A nanobody against 4a-hydroxytetrahydrobiopterin dehydratase

An aspartate stands out among the prolines and leucines of one helix in the target, 4a-hydroxytetrahydrobiopterin dehydratase from Gammaproteobacteria. The binder is a 124-residue nanobody with three binding loops, CDR1, CDR2 and CDR3. All structures and binding changes here are computed, not measured.

Target sequence: MAISDLSFQSDPITVRIKPPQLDSFLPELSEWQIEGLSIASLVRDFRCDNFLGAMALAEKVSALAEKYNHHPELTITWGNLRVSWWTHTASGITSNDVYMAHQCDLMVQDN

Starting nanobody: QVQLQESGGGLVQAGGSLRLSCTTSGFTFEYYIDSWFRQAPGEEREFVGEISPSGSYTRYADSVKGRFTISRDNAKNTFYLQMNSLKTEDTAVYYCARANRLRGSRNPKDADPWGQGTQVTVSS

A model of the two together, with the target as the first chain:
Amino acid sequence: MAISDLSFQSDPITVRIKPPQLDSFLPELSEWQIEGLSIASLVRDFRCDNFLGAMALAEKVSALAEKYNHHPELTITWGNLRVSWWTHTASGITSNDVYMAHQCDLMVQDN
Amino acid sequence: QVQLQESGGGLVQAGGSLRLSCTTSGFTFEYYIDSWFRQAPGEEREFVGEISPSGSYTRYADSVKGRFTISRDNAKNTFYLQMNSLKTEDTAVYYCARANRLRGSRNPKDADPWGQGTQVTVSS
Repeated sequence: MAISDLSFQSDPITVRIKPPQLDSFLPELSEWQIEGLSIASLVRDFRCDNFLGAMALAEKVSALAEKYNHHPELTITWGNLRVSWWTHTASGITSNDVYMAHQCDLMVQDN
Repeated sequence: QVQLQESGGGLVQAGGSLRLSCTTSGFTFEYYIDSWFRQAPGEEREFVGEISPSGSYTRYADSVKGRFTISRDNAKNTFYLQMNSLKTEDTAVYYCARANRLRGSRNPKDADPWGQGTQVTVSS
């Protein structure tokens, strides 16, 4: 199953992504990391030119989050936006978090 | 605290076999790509191979391909390096490590944390 075959699931997901499914997406998540001990999240740092550039990118990610009603943690520092995705109802990473990570990647490609 | 610990190193004759184990704790082991590196005296750390979260994908350095096999047991938070047809040039300290990214990397800088290492010595 390719990452582009994923669709966002609007119903709450209570089950974390399983290793075989995660394995299938690894080639397309190369800029992402997994962080957290008991509650794991998908994390990517986006390098930007300055603080205002990071703010502008954060606004684009927030619009994406509002579109799907699934929201990340955002950390803005000078020249960097850190984006973290996880699913509260699953206490970890689900297919929706993978979907949103992919949407972030596509969004940066178009700019 | 995240920990990785290698075991199973030792002295073996050329043509022989050894199995290394890496026991992990302090993180959600099944989510990570895990890797083996080695370092001979006076050399930089060299990529040996890596294994995907489920174990369905493995990748190896050309120098060990066909002789070494990586496997994992997610229920035991442990992954392994089976080394067959050992050569004297395989003599090194072997390290297990966790990949920092959701893709593997031959670069040691993309792995953190590391185990303490286990010595493998292949005699002729």

Numbering runs sequentially along each chain and follows no antibody scheme. Every mutation is in the binder.

Is the binder predicted to attach better after p.Leu102Ile? No, about as before. Neither version settles into a reliable position on the target, so contacts cannot explain this CDR3 variant. The starting design stays.

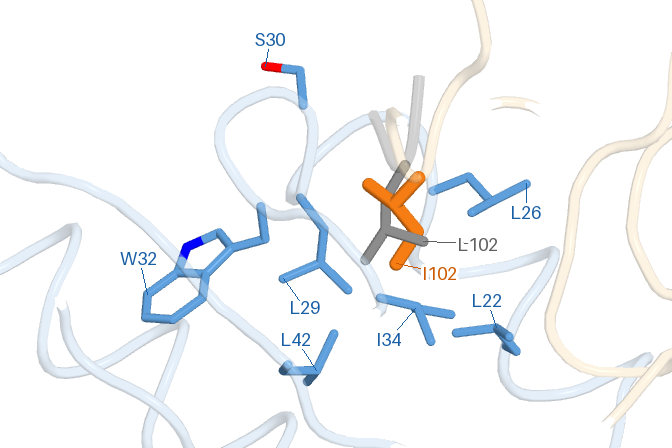
The p.Leu102Ile site, with the old side chain gray, the new one orange, and target residues including Leu26, Trp32 and Ile34 blue. Throughout, dashed lines are the polar contacts of just the one model drawn; some don't hold up in repeat predictions, and the text doesn't count them.

Is p.Ser54Ala a predicted improvement over the best design so far? Yes, a large one, and it is kept. The binder now has a credible placement, with Ala54 in CDR2 resting against target Pro19, Pro20 and Asp23 and hydrogen bonding through its backbone to that aspartate. A small nonpolar side chain probably suits the proline rings better than a hydroxyl does.

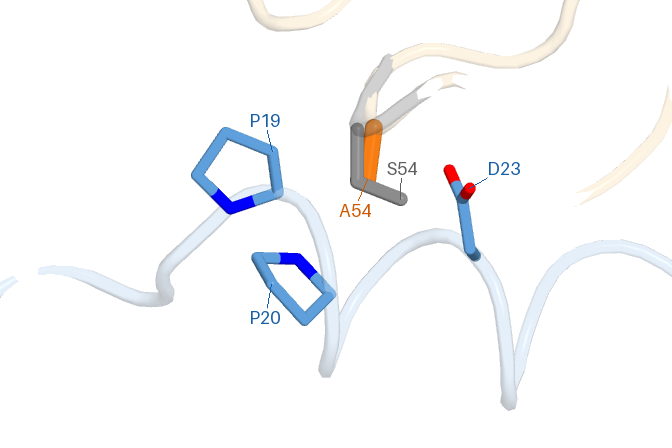
The p.Ser54Ala site with target Pro19, Pro20 and Asp23.

What is the computed verdict on p.Pro53Tyr: help, hindrance or neither? A severe hindrance. Pro53 in CDR2 fits against target Leu22, Asp23 and Leu26, whereas the tyrosine variant has no dependable placement. The large ring may crowd the helix, or the loop may need proline's rigidity.

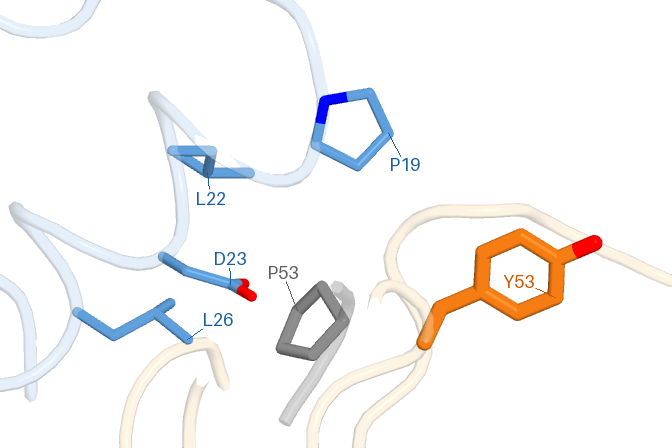
The p.Pro53Tyr site with target Pro19, Leu22, Asp23 and Leu26.

Would you expect p.Ile33Met to destabilise the complex? Yes, it is predicted to be less stable. Ile33 in CDR1 touches target Leu26, but the more flexible methionine finds no lasting contact. Binder Tyr31 loses target Leu22, binder Tyr32 shifts its hydrogen bond from the backbone of target Ile34 to that of Gly36, and binder Arg103 loses its backbone bond to target Ser30. Isoleucine's compact, branched shape may help seat the loops.

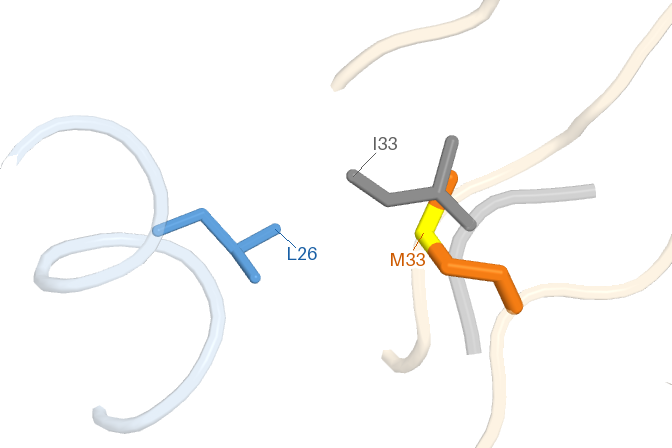
The p.Ile33Met site with target Leu26.

Would p.Ser52Leu make modelled binding worse or better? Far worse. Ser52 in CDR2 hydrogen bonds to target Asp23, and with leucine the binder's position becomes uncertain. A likely reason is that a bulky hydrocarbon replaces a hydrogen bond donor beside a charged group.

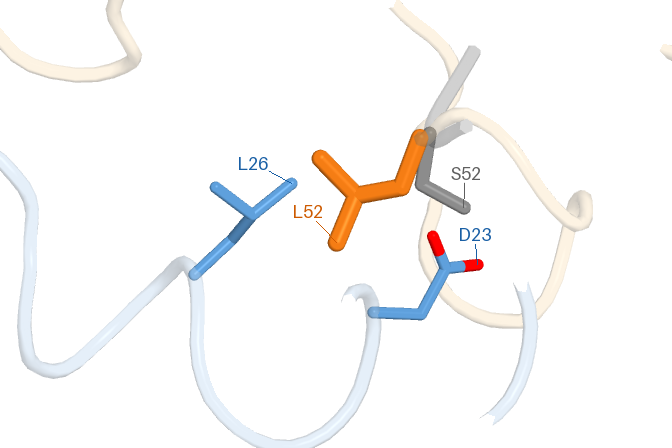
The p.Ser52Leu site with target Asp23 and Leu26.

Does p.Glu30Ile make this a weaker binder in the prediction? Yes, much weaker. Glu30 in CDR1 lies against target Pro19, while the isoleucine variant cannot be placed reliably. That contact hardly explains so large a loss, though the loop may prefer an acidic residue here.

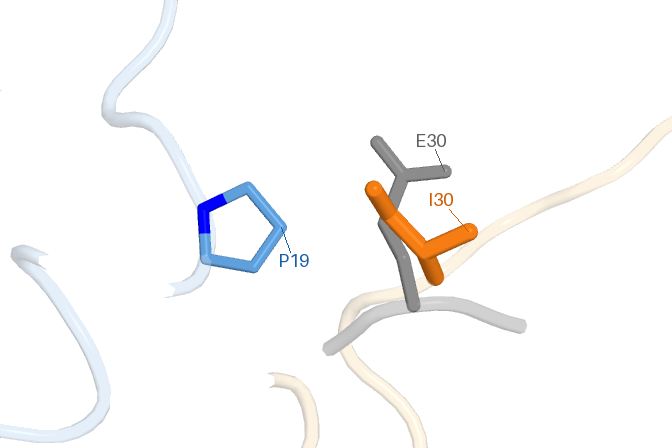
The p.Glu30Ile site with target Pro19.

After p.Tyr32Phe, is the binder expected to attach better? Yes, it is, and the mutation is carried forward. This CDR1 ring stays against target Ile34 but no longer hydrogen bonds to its backbone. The ring appears to be what matters, and the hydroxyl's bond may not repay the cost of shedding water.

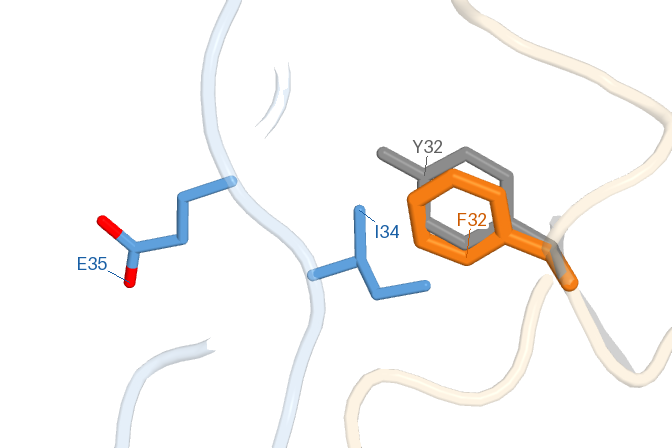
The p.Tyr32Phe site with target Ile34 and Glu35.

Does p.Pro53Phe improve on the best design so far? No, it is predicted to be a long step backward. Proline's contacts with target Leu22, Asp23 and Leu26 give way to an uncertain placement. Since phenylalanine fares like tyrosine, the trouble is probably bulk or lost rigidity, not the hydroxyl.

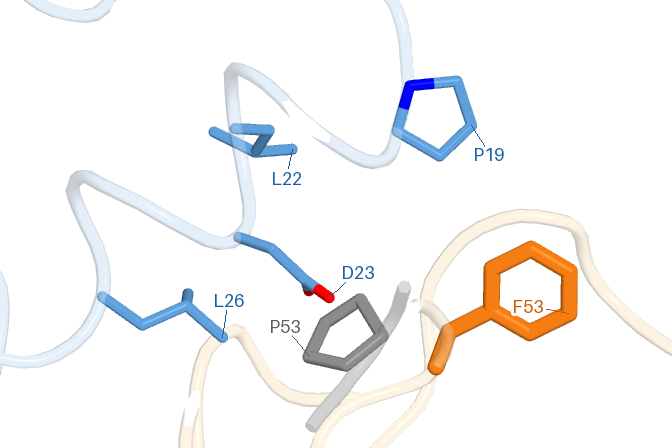
The p.Pro53Phe site with target Pro19, Leu22, Asp23 and Leu26.

Is p.Ile33Trp a help, a hindrance or neither for predicted binding? A major hindrance. Tryptophan still touches target Leu26, but binder Pro53 no longer does. Binder Asn100 gains a backbone bond to target Ile34, and binder Arg103 trades its backbone-to-backbone bond with target Ser30 for another hydrogen bond to that backbone. The large ring may keep its own contact at the expense of the surrounding fit.

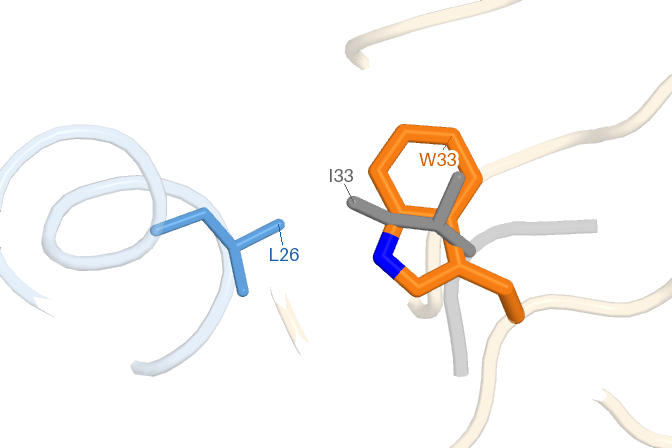
The p.Ile33Trp site with target Leu26.

Should p.Ala54His be expected to destabilise the complex? Yes, its computed stability falls. Histidine keeps alanine's contacts with target Pro19, Pro20 and Asp23, including the backbone hydrogen bond. The contacts therefore leave the loss unexplained, although a larger, more polar side chain may suit this spot less well.

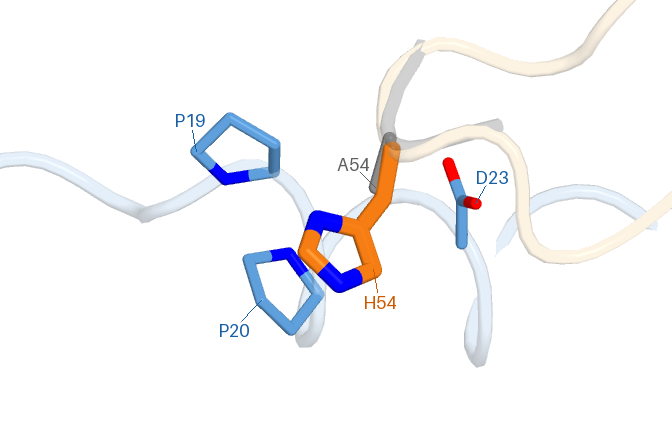
The p.Ala54His site with target Pro19, Pro20 and Asp23.

Hypothetically, would p.Arg103Leu make binding worse or better? Worse, by prediction. Arg103 in CDR3 forms a salt bridge with target Glu31 and a backbone bond with Ser30. Leucine loses both, though it still touches Ser30 and reaches target Pro27. Binder Glu30 gains a salt bridge to target Arg16 and binder Tyr57 meets target Asp23 and Pro27, but binder Phe32, Ile33 and Pro53 lose target Ile34, Leu26 and Leu22, respectively. The gains apparently do not cover the losses.

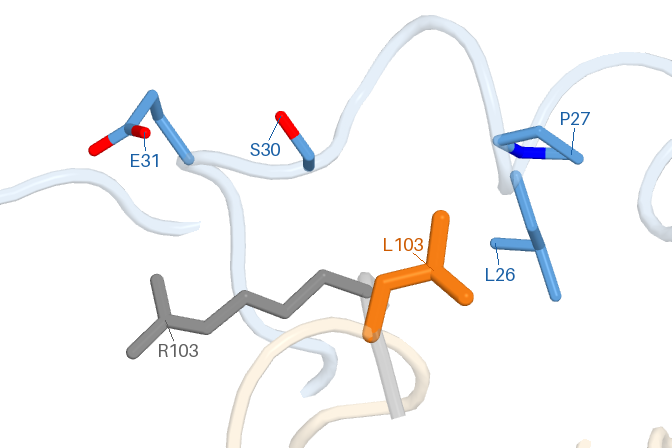
The p.Arg103Leu site with target Leu26, Pro27, Ser30 and Glu31.

Might p.Phe32Trp make this a weaker binder? Yes, it is modelled as weaker. Phenylalanine leans on target Ile34, whereas tryptophan has no consistent partner. Binder Ile33 and Tyr57 lose target Leu26, and binder Pro53 loses target Leu22. Tyr57 instead meets target Asp23 and Pro27, while binder Asn100 gains a backbone bond to Ile34. The larger ring seems to shift the interface.

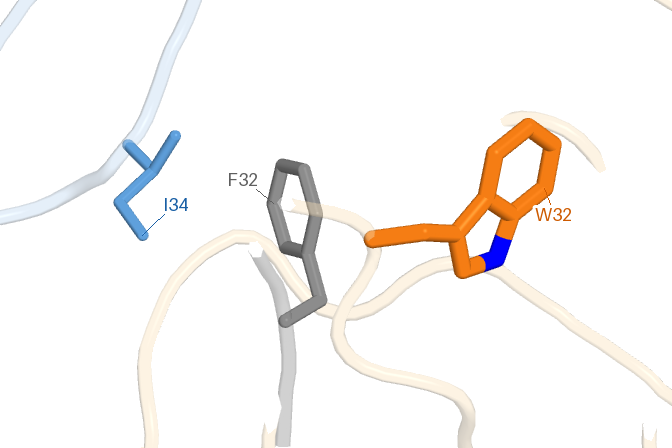
The p.Phe32Trp site with target Ile34.

Does the modelled binder attach better after p.Ala111His? Yes, and this variant becomes the best design so far. Neither residue at this CDR3 position holds a contact with the target, and binder Arg103 loses its backbone bond to target Ser30. The contacts do not account for the gain, which could reflect a change in loop shape.

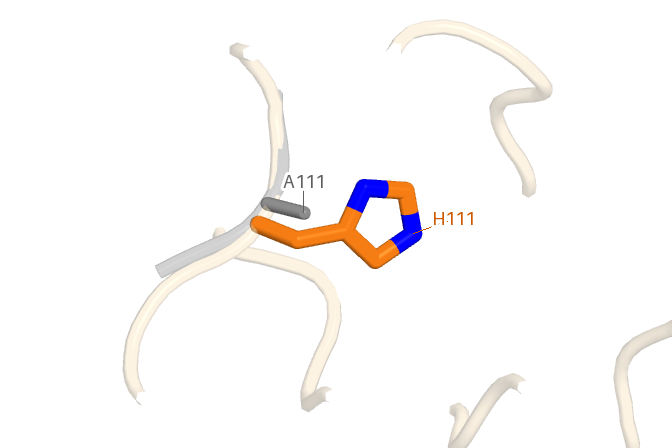
The p.Ala111His site, with no target residue near enough to draw.

On this new background, is p.Pro53Tyr an improvement? No, predicted binding takes a large step backward. Proline here touches target Leu22 and Asp23, and tyrosine again leaves the binder without a trustworthy position. The intervening mutations do not seem to make room for an aromatic ring.

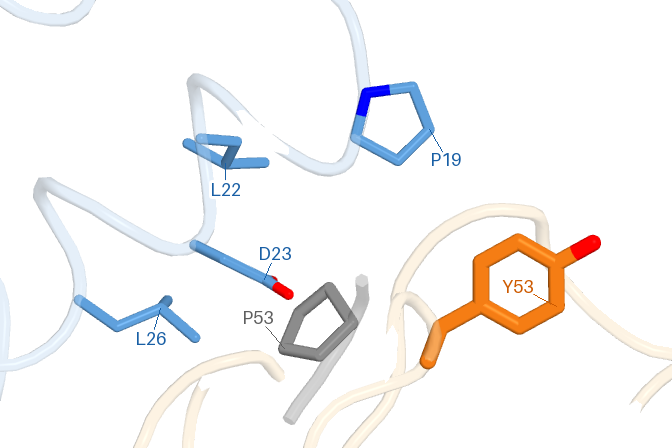
The p.Pro53Tyr site with target Pro19, Leu22, Asp23 and Leu26.

Does p.Asn100Tyr help computed binding, hinder it or neither? Neither, really, so asparagine stays. Asn100 in CDR3 only grazes target Gln33, and tyrosine merely brushes Gln33 and Ile34. Binder Arg103 gains a hydrogen bond to the backbone of target Ser30, without evident benefit. The side chain at position 100 looks peripheral.

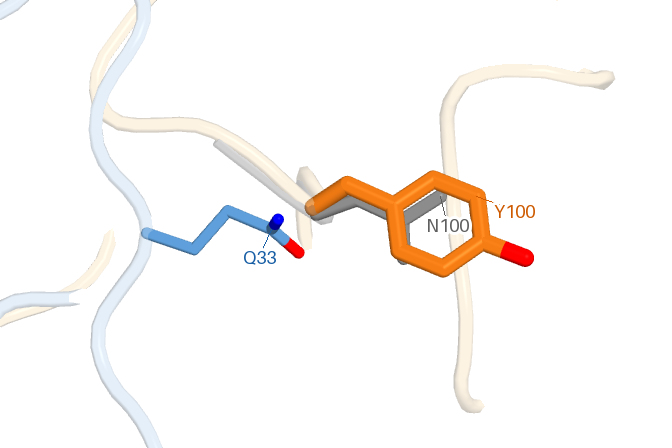
The p.Asn100Tyr site with target Gln33.

Would you expect p.Glu30Asp to destabilise the complex? No, it is predicted to stabilise it, and the mutation is kept. Aspartate retains the negative charge but only skims target Pro19, which glutamate rests against. Meanwhile binder Phe27 gains contact with target Leu37 and Ser38, and binder Phe29 with Ser38. The shorter side chain may let CDR1 settle against that target loop.

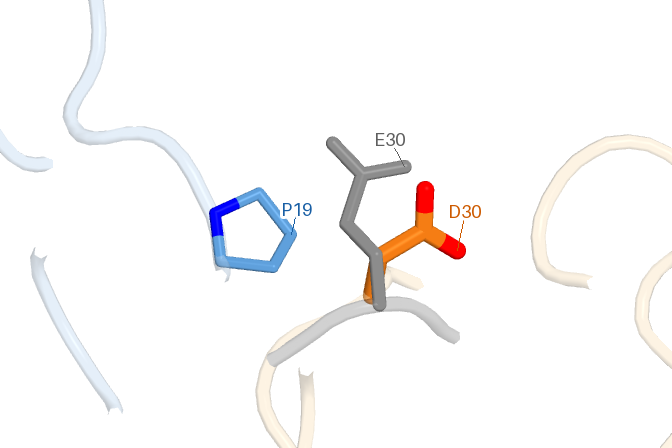
The p.Glu30Asp site with target Pro19.

Would p.Leu102Tyr leave predicted binding worse or better? Much worse. Leu102 nestles among target Leu22, Leu26, Leu29, Trp32 and Ile34, and its backbone hydrogen bonds to that of Trp32. With tyrosine, no convincing placement emerges. This hydrophobic pocket probably cannot accommodate a longer ring with a polar tip.

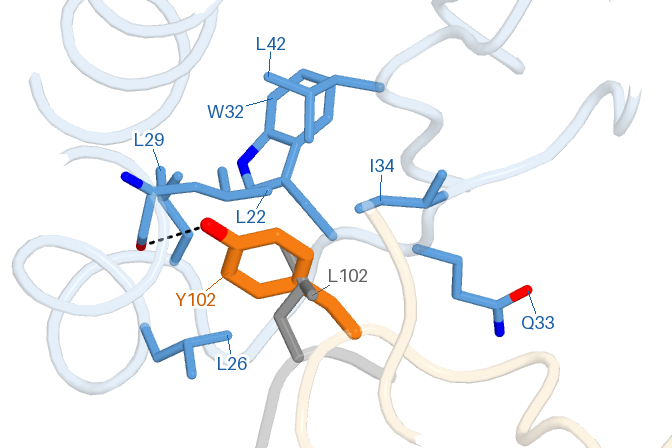
The p.Leu102Tyr site with target residues including Leu22, Leu26, Leu29, Trp32 and Ile34.

Does p.Phe27Ser make the binder weaker in the model? Not weaker, just about equivalent, and phenylalanine stays. Serine gives up this CDR1 residue's contacts with target Leu37 and Ser38, which suggests that they contribute little.

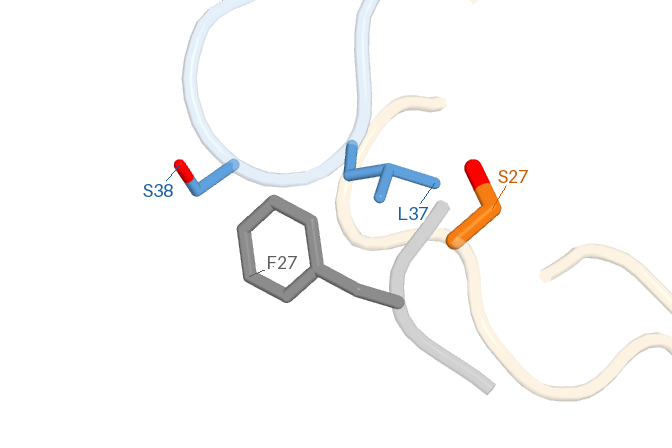
The p.Phe27Ser site with target Leu37 and Ser38.

The best design overall is p.Glu30Asp + p.Tyr32Phe + p.Ser54Ala + p.Ala111His. It is predicted to bind far better than the start, and its interface is modelled with confidence.

Final nanobody: QVQLQESGGGLVQAGGSLRLSCTTSGFTFDYFIDSWFRQAPGEEREFVGEISPAGSYTRYADSVKGRFTISRDNAKNTFYLQMNSLKTEDTAVYYCARANRLRGSRNPKDHDPWGQGTQVTVSS

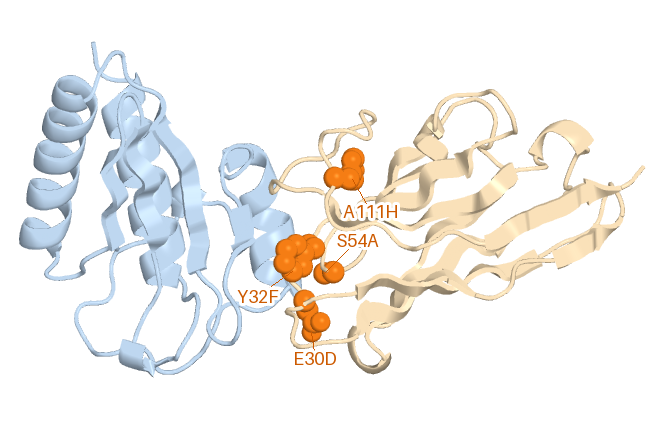
The whole final complex, with the target pale blue, the binder pale orange and the side chains that differ from the start as orange spheres.

The predictions favor a binder that covers the target's hydrophobic patch around Leu22, Leu26 and Ile34 with closely fitting side chains: leucine at binder position 102, isoleucine at 33, proline at 53 and phenylalanine at 32. Binder Phe29 and Tyr31 extend the contact surface, although no variant tests them.

They also favor partners for the target's acidic residues. Target Asp23 takes hydrogen bonds from binder Ser52, Ala54, Gly55 and Ser56, with serine preferred to leucine at 52 and alanine the best residue tried at 54. Target Glu31 pairs with binder Arg101 and Arg103, of which only the latter is tested. With little or no direct contact, aspartate at binder position 30 and histidine at 111 are favored, while positions 27 and 100 tolerate the changes tried.

The changes to avoid, by these predictions, are aromatic rings at binder positions 33, 53 and 102, methionine at 33, tryptophan at 32, serine or histidine at 54, and aliphatic replacements for the polar residues at 30, 52 and 103.